# Reading a Two-Helix Binder on a Rhodanese Domain

The target is a rhodanese domain-containing protein from the mussel Mytilus, and the binder is a 64-residue minibinder.

Target sequence: MAEENTEDKSKPGVGMRMTISMISKKFSKAANISTNTLSDWMRNEVEAQKLVLLDCRPEEEFVVSRIPGAVRVDYENEAEKILEKIQDEQTDKSARIVCYCAAGYRSSLIVEKLQDHFKKLGTKPPWEMYNLEGSIFKWANEGRTMVDVNDKRTPFAHPYNAVFGKILESHLRRKDVQDQKENTGSKG

Starting binder sequence: MLEKLEAFASELYEPLAREIRRGGLTPAEIRLLRSIIADLLKMIAEDMAREARRRRRGGRRRRR

Here is the predicted structure of the unmutated complex.
Amino acid sequence: MAEENTEDKSKPGVGMRMTISMISKKFSKAANISTNTLSDWMRNEVEAQKLVLLDCRPEEEFVVSRIPGAVRVDYENEAEKILEKIQDEQTDKSARIVCYCAAGYRSSLIVEKLQDHFKKLGTKPPWEMYNLEGSIFKWANEGRTMVDVNDKRTPFAHPYNAVFGKILESHLRRKDVQDQKENTGSKG
Amino acid sequence: MLEKLEAFASELYEPLAREIRRGGLTPAEIRLLRSIIADLLKMIAEDMAREARRRRRGGRRRRR
């Protein structure tokens, strides 16, 4: 009898695991947190108040879905512009900056870019800064809460491209929001 | 630029080579991972090109 697929949601497939490993190797200075840790922080009222979530994806990915409360930054911007965005959201020294993108590359680059900025200035970063390990693909594969542009829950995420998109489960992939602008909710 | 990219490529292929030697990957998984490495290298090269353009336009960035 062939075994049914009974994969534990906490055991990502080899594509996800190797992608995480390769990105971590490229960005060895970027600290990571797990999706579990971020979820725990979001559920704790005190910890949630300390979070600044940065979505490091372009707008076409962000409008499909995002982690609740995330603010978008352009990962190609210089550190100074990204820092302005962080300061608009939170200036408390106890804040935690968590960066995510599709799979973790762009967000790890942001973490290191910010670290390098402060290092060149001879100062320490005023906040803890992290990449979300596995980023929104892992978050989505685990069925964790995401929202669309109307703050409505959605299981879908933009697949980024044809190659990396394969580590996001196929039934979760959506490239745009046009089919998600439902008539049923807006007739009021 | 090329030397830096070659160093990054070596760091990306090491984990894949290790997993292939362990024998735990299907042909489909190997193809996927090779595609992922190729896209990572492309992203790295594009980021290096963007950084080079920034340096030409504005010179060295040392300011607060």

The structures here are computed models. The verdicts on binding are predictions too, with no laboratory affinity measurements behind them.

## The site and the starting design

Two binder helices cover the site. On the target, a helical stretch offers greasy Val14, Met18 and Met22 alongside positively charged Arg17, Lys25 and Lys26. Nearby lie Tyr105, Phe164 and Lys166, while loops supply Glu76, Glu78, Tyr160 and Asn161.

In the starting design, binder helix 1 reaches Lys26, Met22, Met18 and Lys25 through Phe8, Leu12, Pro15 and Glu19. Helix 2 runs from Glu29, near target Val14, to Arg50 and Arg54, which pair with target Glu76 and Glu78. Between them, Leu40, Met43, Ile44 and Asp47 gather around Tyr105. This design is the first running best.

## The Lys26 corner

Q: Phe8 sits near the start of binder helix 1. What does the mutation Phe8Arg do, trading an aromatic ring for a positive charge?

A: Predicted affinity stays about level, so the running best is unchanged. Phe8 rests against target Lys26, whereas Arg8 places a like charge close to it. Since losing the ring's contact brings no clear penalty, that contact is probably worth little.

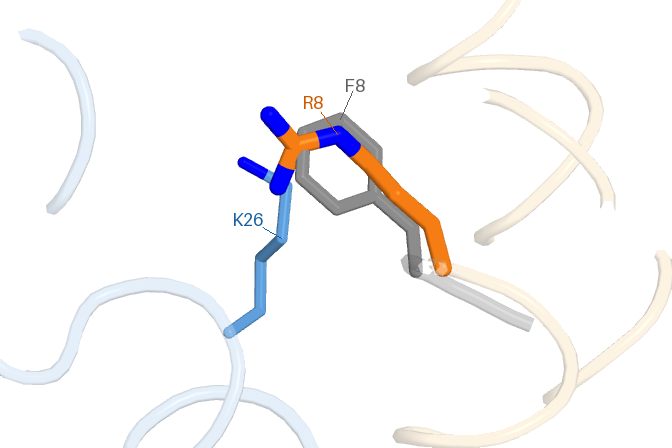
Close-up of Phe8Arg, with the old side chain in gray, the new one in orange and the target's Lys26 in blue. Dashes in these pictures mark polar contacts in a single prediction; the text counts only contacts that most of the models share.

Q: What if the same residue becomes negative instead, as Phe8Asp?

A: This candidate is superior by the score and becomes the running best. Asp8 still touches target Lys26 and adds a salt bridge to it. A likely reason is that a compact, polar side chain suits this charged neighbor better than a greasy ring.

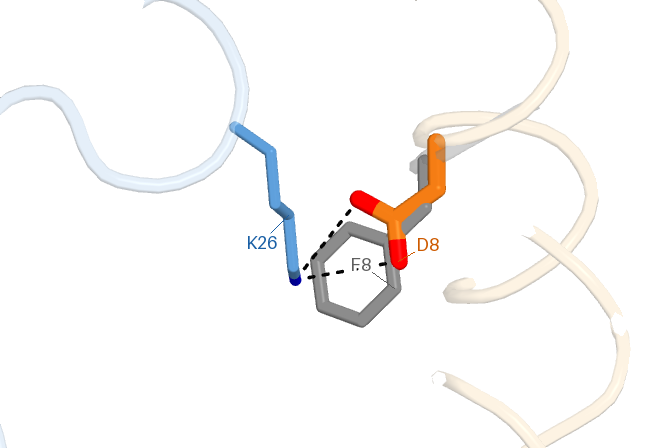
Close-up of Phe8Asp beside the target's Lys26.

## The Asn161 edge and the Lys25 surface

Q: Asp39 lies in the middle of helix 2. Does Asp39Glu, which keeps the charge but lengthens the side chain, change the prediction?

A: Hardly: the candidate scores about the same and is not carried forward. Both acids hydrogen-bond to target Asn161 and pack against Val163 and Phe164. Elsewhere, binder Leu25 loses Val14 and Ser35 loses Val163. The shared charge and similar shape probably explain why so little changes.

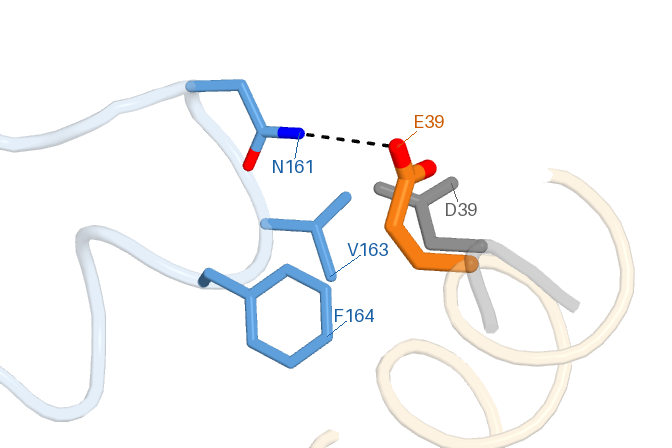
Close-up of Asp39Glu with the target's Asn161, Val163 and Phe164.

Q: Now Asp39Glu returns with a partner on helix 1: Glu11Thr + Asp39Glu. How does the pair fare?

A: It comes out ahead in the prediction, and both mutations enter the running best. Glu11 only grazes target Lys25, while Thr11 packs against it. Glu39 keeps its predecessor's contacts, and binder Leu40 gains Ile23. Because Asp39Glu alone made no clear difference, Glu11Thr is the likelier source of the gain, but it is never tested alone and the two may act together.

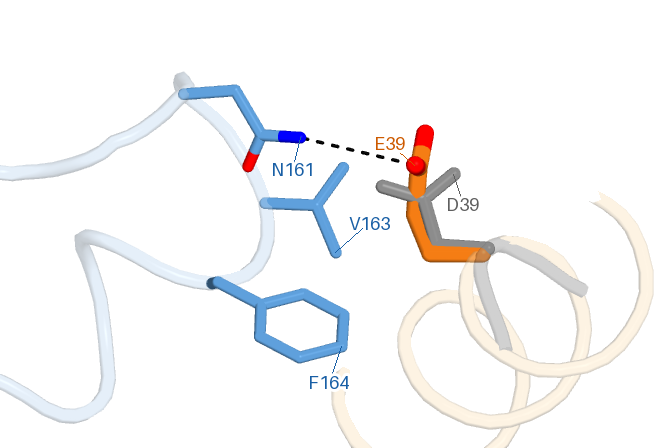
Close-up of Asp39Glu, from the paired candidate, with the target's Asn161, Val163 and Phe164.

## The Met18 face of helix 1

Q: Glu19 is near the end of helix 1. Would Glu19Phe, a large greasy ring in place of an acid, help?

A: The mutation is predicted to destabilize the complex, and the running best stays. This is surprising at first, because Phe19 touches target Val14, Arg17 and Met18, where Glu19 touches only Met18. Other contacts shift, however: binder Ile36 loses Phe164, Leu40 loses Ile23 and Met43 loses Arg106. The ring's bulk may disturb this packing, though neighboring residues also gain contacts, so the explanation is tentative.

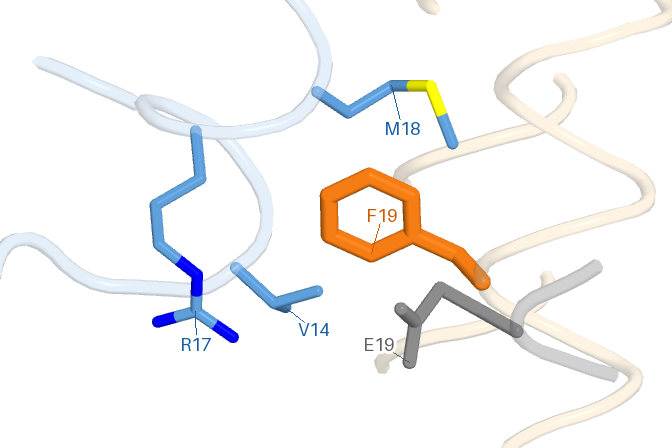
Close-up of Glu19Phe with the target's Val14, Arg17 and Met18.

## Along helix 2

Q: The next candidate changes two helix 2 residues, Ile36Trp + Arg50Tyr. What happens when both become aromatic?

A: Predicted affinity decreases sharply, and neither mutation is kept. Before the change, Ile36 packs on target Phe164 and Ile167, and Arg50 forms a salt bridge with Glu76. Afterward the model offers no trustworthy placement for either new residue. Tryptophan's size may be hard to fit at position 36, but this pair cannot show which mutation does the harm.

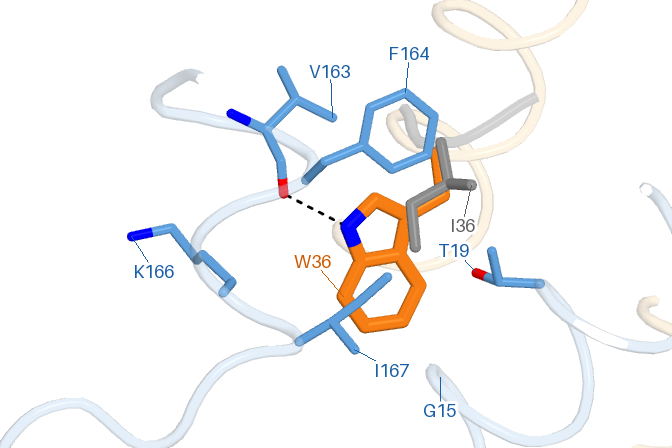
Close-up of Ile36Trp with the target's Gly15, Thr19, Val163, Phe164, Lys166 and Ile167.

Q: Glu39 hydrogen-bonds to target Asn161 in the running best. Is that bond essential, or can Glu39Ser replace it?

A: The score barely moves, and Glu39 stays. Ser39 gives up both the bond to Asn161 and the contact with Val163, keeping only Phe164, while binder Leu40 loses Ile23. Perhaps the polar bond adds little overall, as serine is small and uncharged yet brings no clear loss.

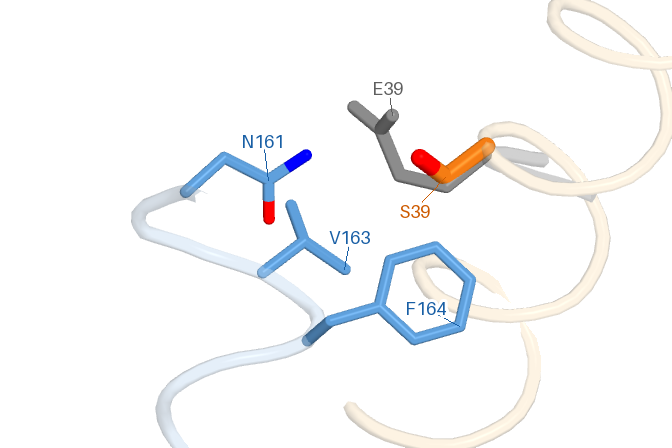
Close-up of Glu39Ser with the target's Asn161, Val163 and Phe164.

Q: Arg50 is now changed by itself, to phenylalanine. What does Arg50Phe cost?

A: Nothing clear: the candidate ranks level with the running best, which is retained. The salt bridge to target Glu76 disappears, but Phe50 still packs against that residue. Binder Ile36 also loses Phe164. The ring's remaining contact may offset the lost charge pairing.

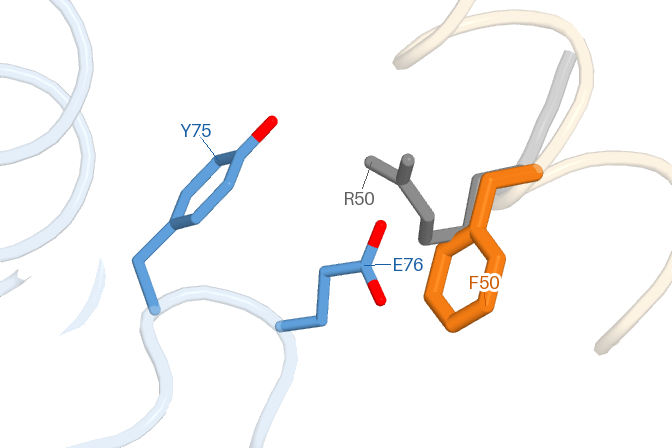
Close-up of Arg50Phe with the target's Tyr75 and Glu76.

## The greasy middle of helix 1

Q: Leu16 sits midway along helix 1 and is greasy. Can it become a charged residue, as in Leu16Lys?

A: This mutation is predicted to diminish binding severely, so leucine remains. Leu16 itself makes only glancing contact with target Met18 and Met22, but Lys16 has no lasting contact and the whole pose moves. Asp8 loses its salt bridge to Lys26, and Thr11 loses Lys25. A positive charge is probably a poor replacement for a greasy side chain here.

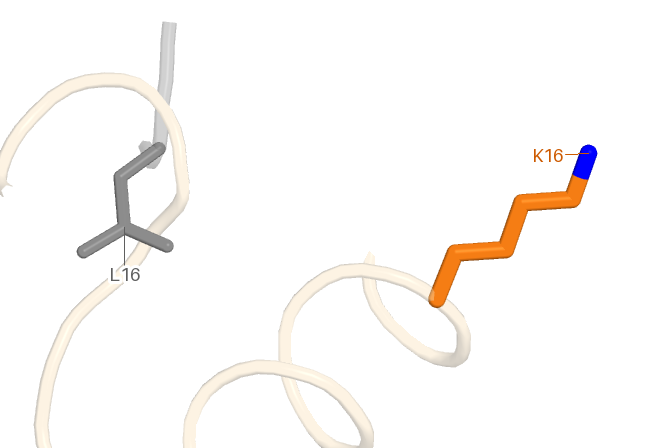
Close-up of Leu16Lys, with the old binder laid onto the new pose and no target residue close enough to be drawn.

## Back to the center of helix 2

Q: What follows from Ile37Phe + Glu39Pro, two mutations one residue apart?

A: The candidate is far inferior by the score, and the running best stands. Ile37 had packed on target Met22, and Glu39 had held Asn161, Val163 and Phe164; the new residues have no dependable placement. Proline fits poorly in the middle of a helix, which makes it a plausible culprit, yet Ile37Phe is not tested separately and may share the blame.

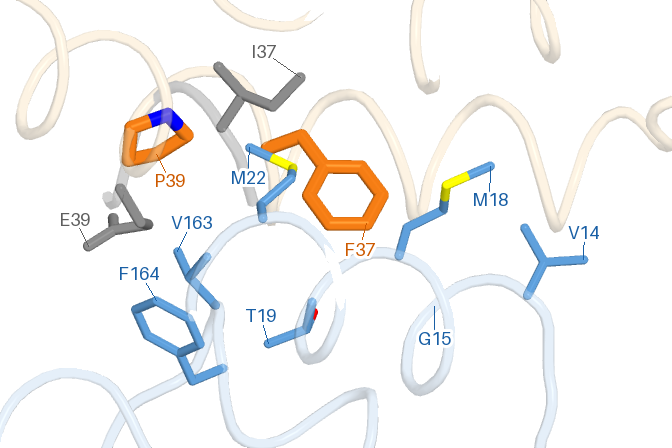
Close-up of Glu39Pro and Ile37Phe with the target's Val14, Gly15, Met18, Thr19, Met22, Val163 and Phe164.

## Helix 1 between Lys25 and Met18

Q: Helix 1 carries a proline of its own at position 15. What does Pro15Met do?

A: It is predicted to stabilize the complex, and it joins the running best. Pro15 packs on target Lys25 alone; Met15 reaches Ser21 and Met22 as well. Glu19 also gains a salt bridge to Arg17, although Ile36 loses Phe164 and Leu40 loses Ile23. Methionine's longer, greasy side chain probably suits the surface around Met22.

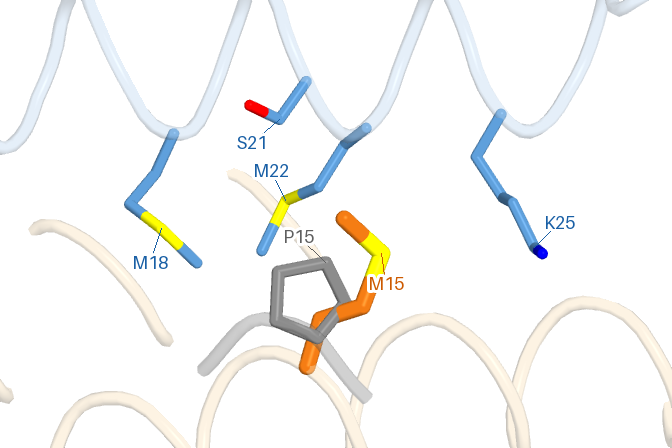
Close-up of Pro15Met with the target's Met18, Ser21, Met22 and Lys25.

Q: Leu16 gets another trial, this time as an aromatic residue. Does Leu16Phe matter?

A: The prediction sees no real difference, and leucine is kept. Leu16 skims target Met18; Phe16 skims Met18 and Met22, and binder Ile36 picks up Gly15. Both side chains are greasy, which may be why the exchange is tolerated.

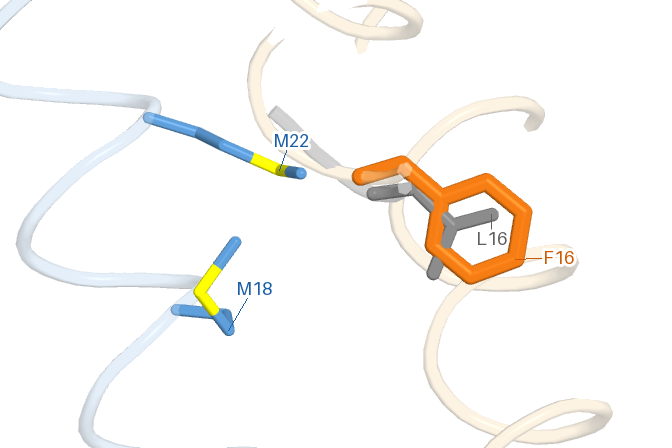
Close-up of Leu16Phe with the target's Met18 and Met22.

Q: Glu19 now pairs with target Arg17. What if its charge is reversed, in Glu19Arg?

A: Against expectation, predicted affinity neither clearly rises nor falls, and Glu19 stays. The salt bridge gives way to a like charge near Arg17, and contact with Val14 is lost, while Met18 is still touched. These contacts alone do not explain why the score holds.

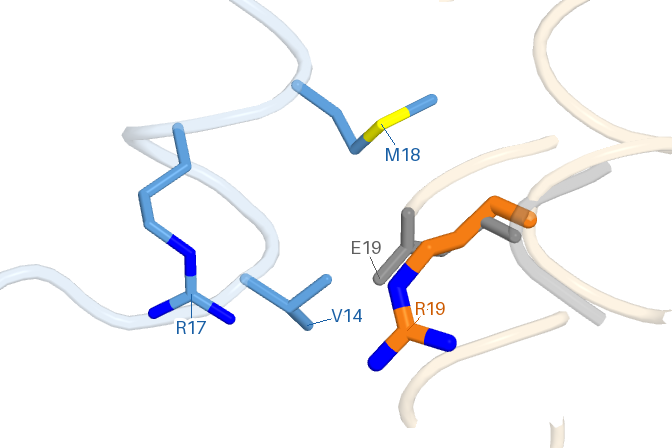
Close-up of Glu19Arg with the target's Val14, Arg17 and Met18.

Q: Does Asp8 need its negative charge, or will Asp8Asn do?

A: The two are about equal in the prediction, and Asp8 remains. Asn8 loses the salt bridge and only brushes target Lys26; binder Arg54 also loses its hydrogen bond to the backbone of Glu76. Asparagine is still compact and polar, which may matter more here than the full charge.

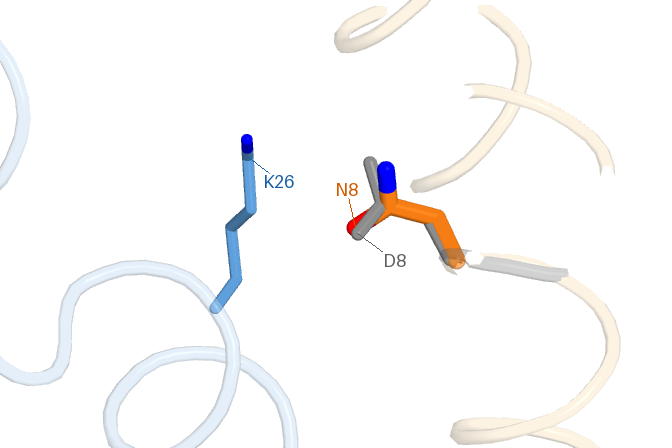
Close-up of Asp8Asn beside the target's Lys26.

Q: Ser35, on helix 2, can lose its side chain altogether. How does Ser35Gly fare?

A: It is evenly matched with the running best, which does not change. Serine and glycine alike make only slight contact with target Val163. So small a change at so light a contact probably has little to affect.

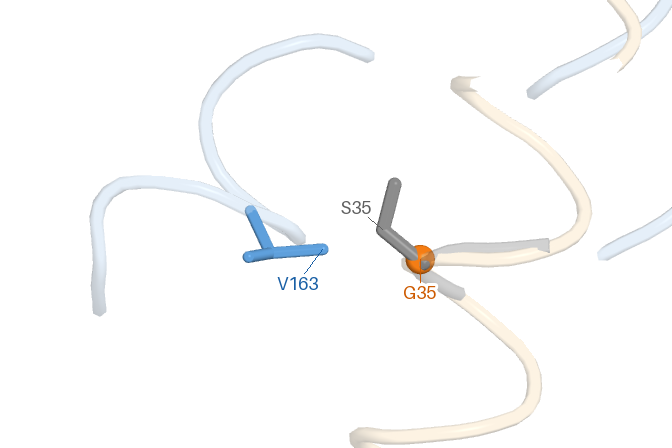
Close-up of Ser35Gly beside the target's Val163.

## The finished interface

The overall best carries Phe8Asp, Glu11Thr, Pro15Met and Asp39Glu, and its predicted binding is far better than that of the starting design.

Final binder sequence: MLEKLEADASTLYEMLAREIRRGGLTPAEIRLLRSIIAELLKMIAEDMAREARRRRRGGRRRRR

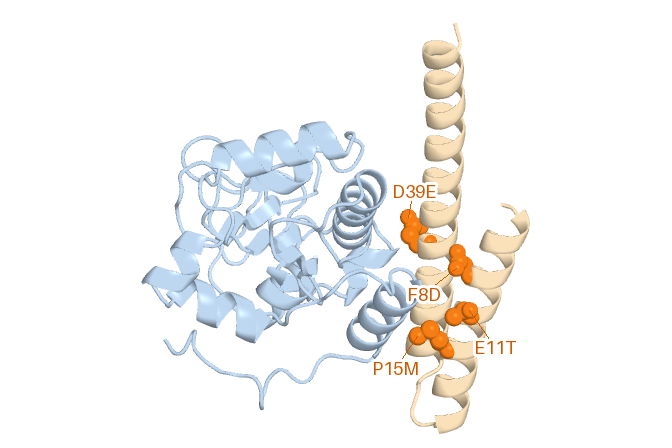
The whole final complex, with the target in pale blue, the binder in pale orange and the side chains that differ from the start as orange spheres.

## What this target wants from a binder

The predictions favor a greasy core with polar residues at its edges. In the final model, binder Leu12, Met15, Ile37 and Leu40 meet target Met22, while Met43, Ile44 and Asp47 gather around Tyr105. Most of these core positions were never varied alone, so their importance is read from contacts.

Near Lys26, position 8 favors a compact polar residue over phenylalanine or arginine; aspartate and asparagine score alike. Near Lys25, threonine at position 11 looks promising, though its gain came alongside Asp39Glu. Position 15 favors methionine over proline. Position 16 should stay greasy: leucine and phenylalanine are level, and lysine is heavily penalized.

Visible charge pairs are not always decisive. Position 19 accepts glutamate or arginine but not phenylalanine, and position 50 accepts arginine or phenylalanine. Position 39 accepts aspartate, glutamate or serine. Proline there is best avoided, as is tryptophan at position 36, though each was tried only with a second mutation that may share the blame.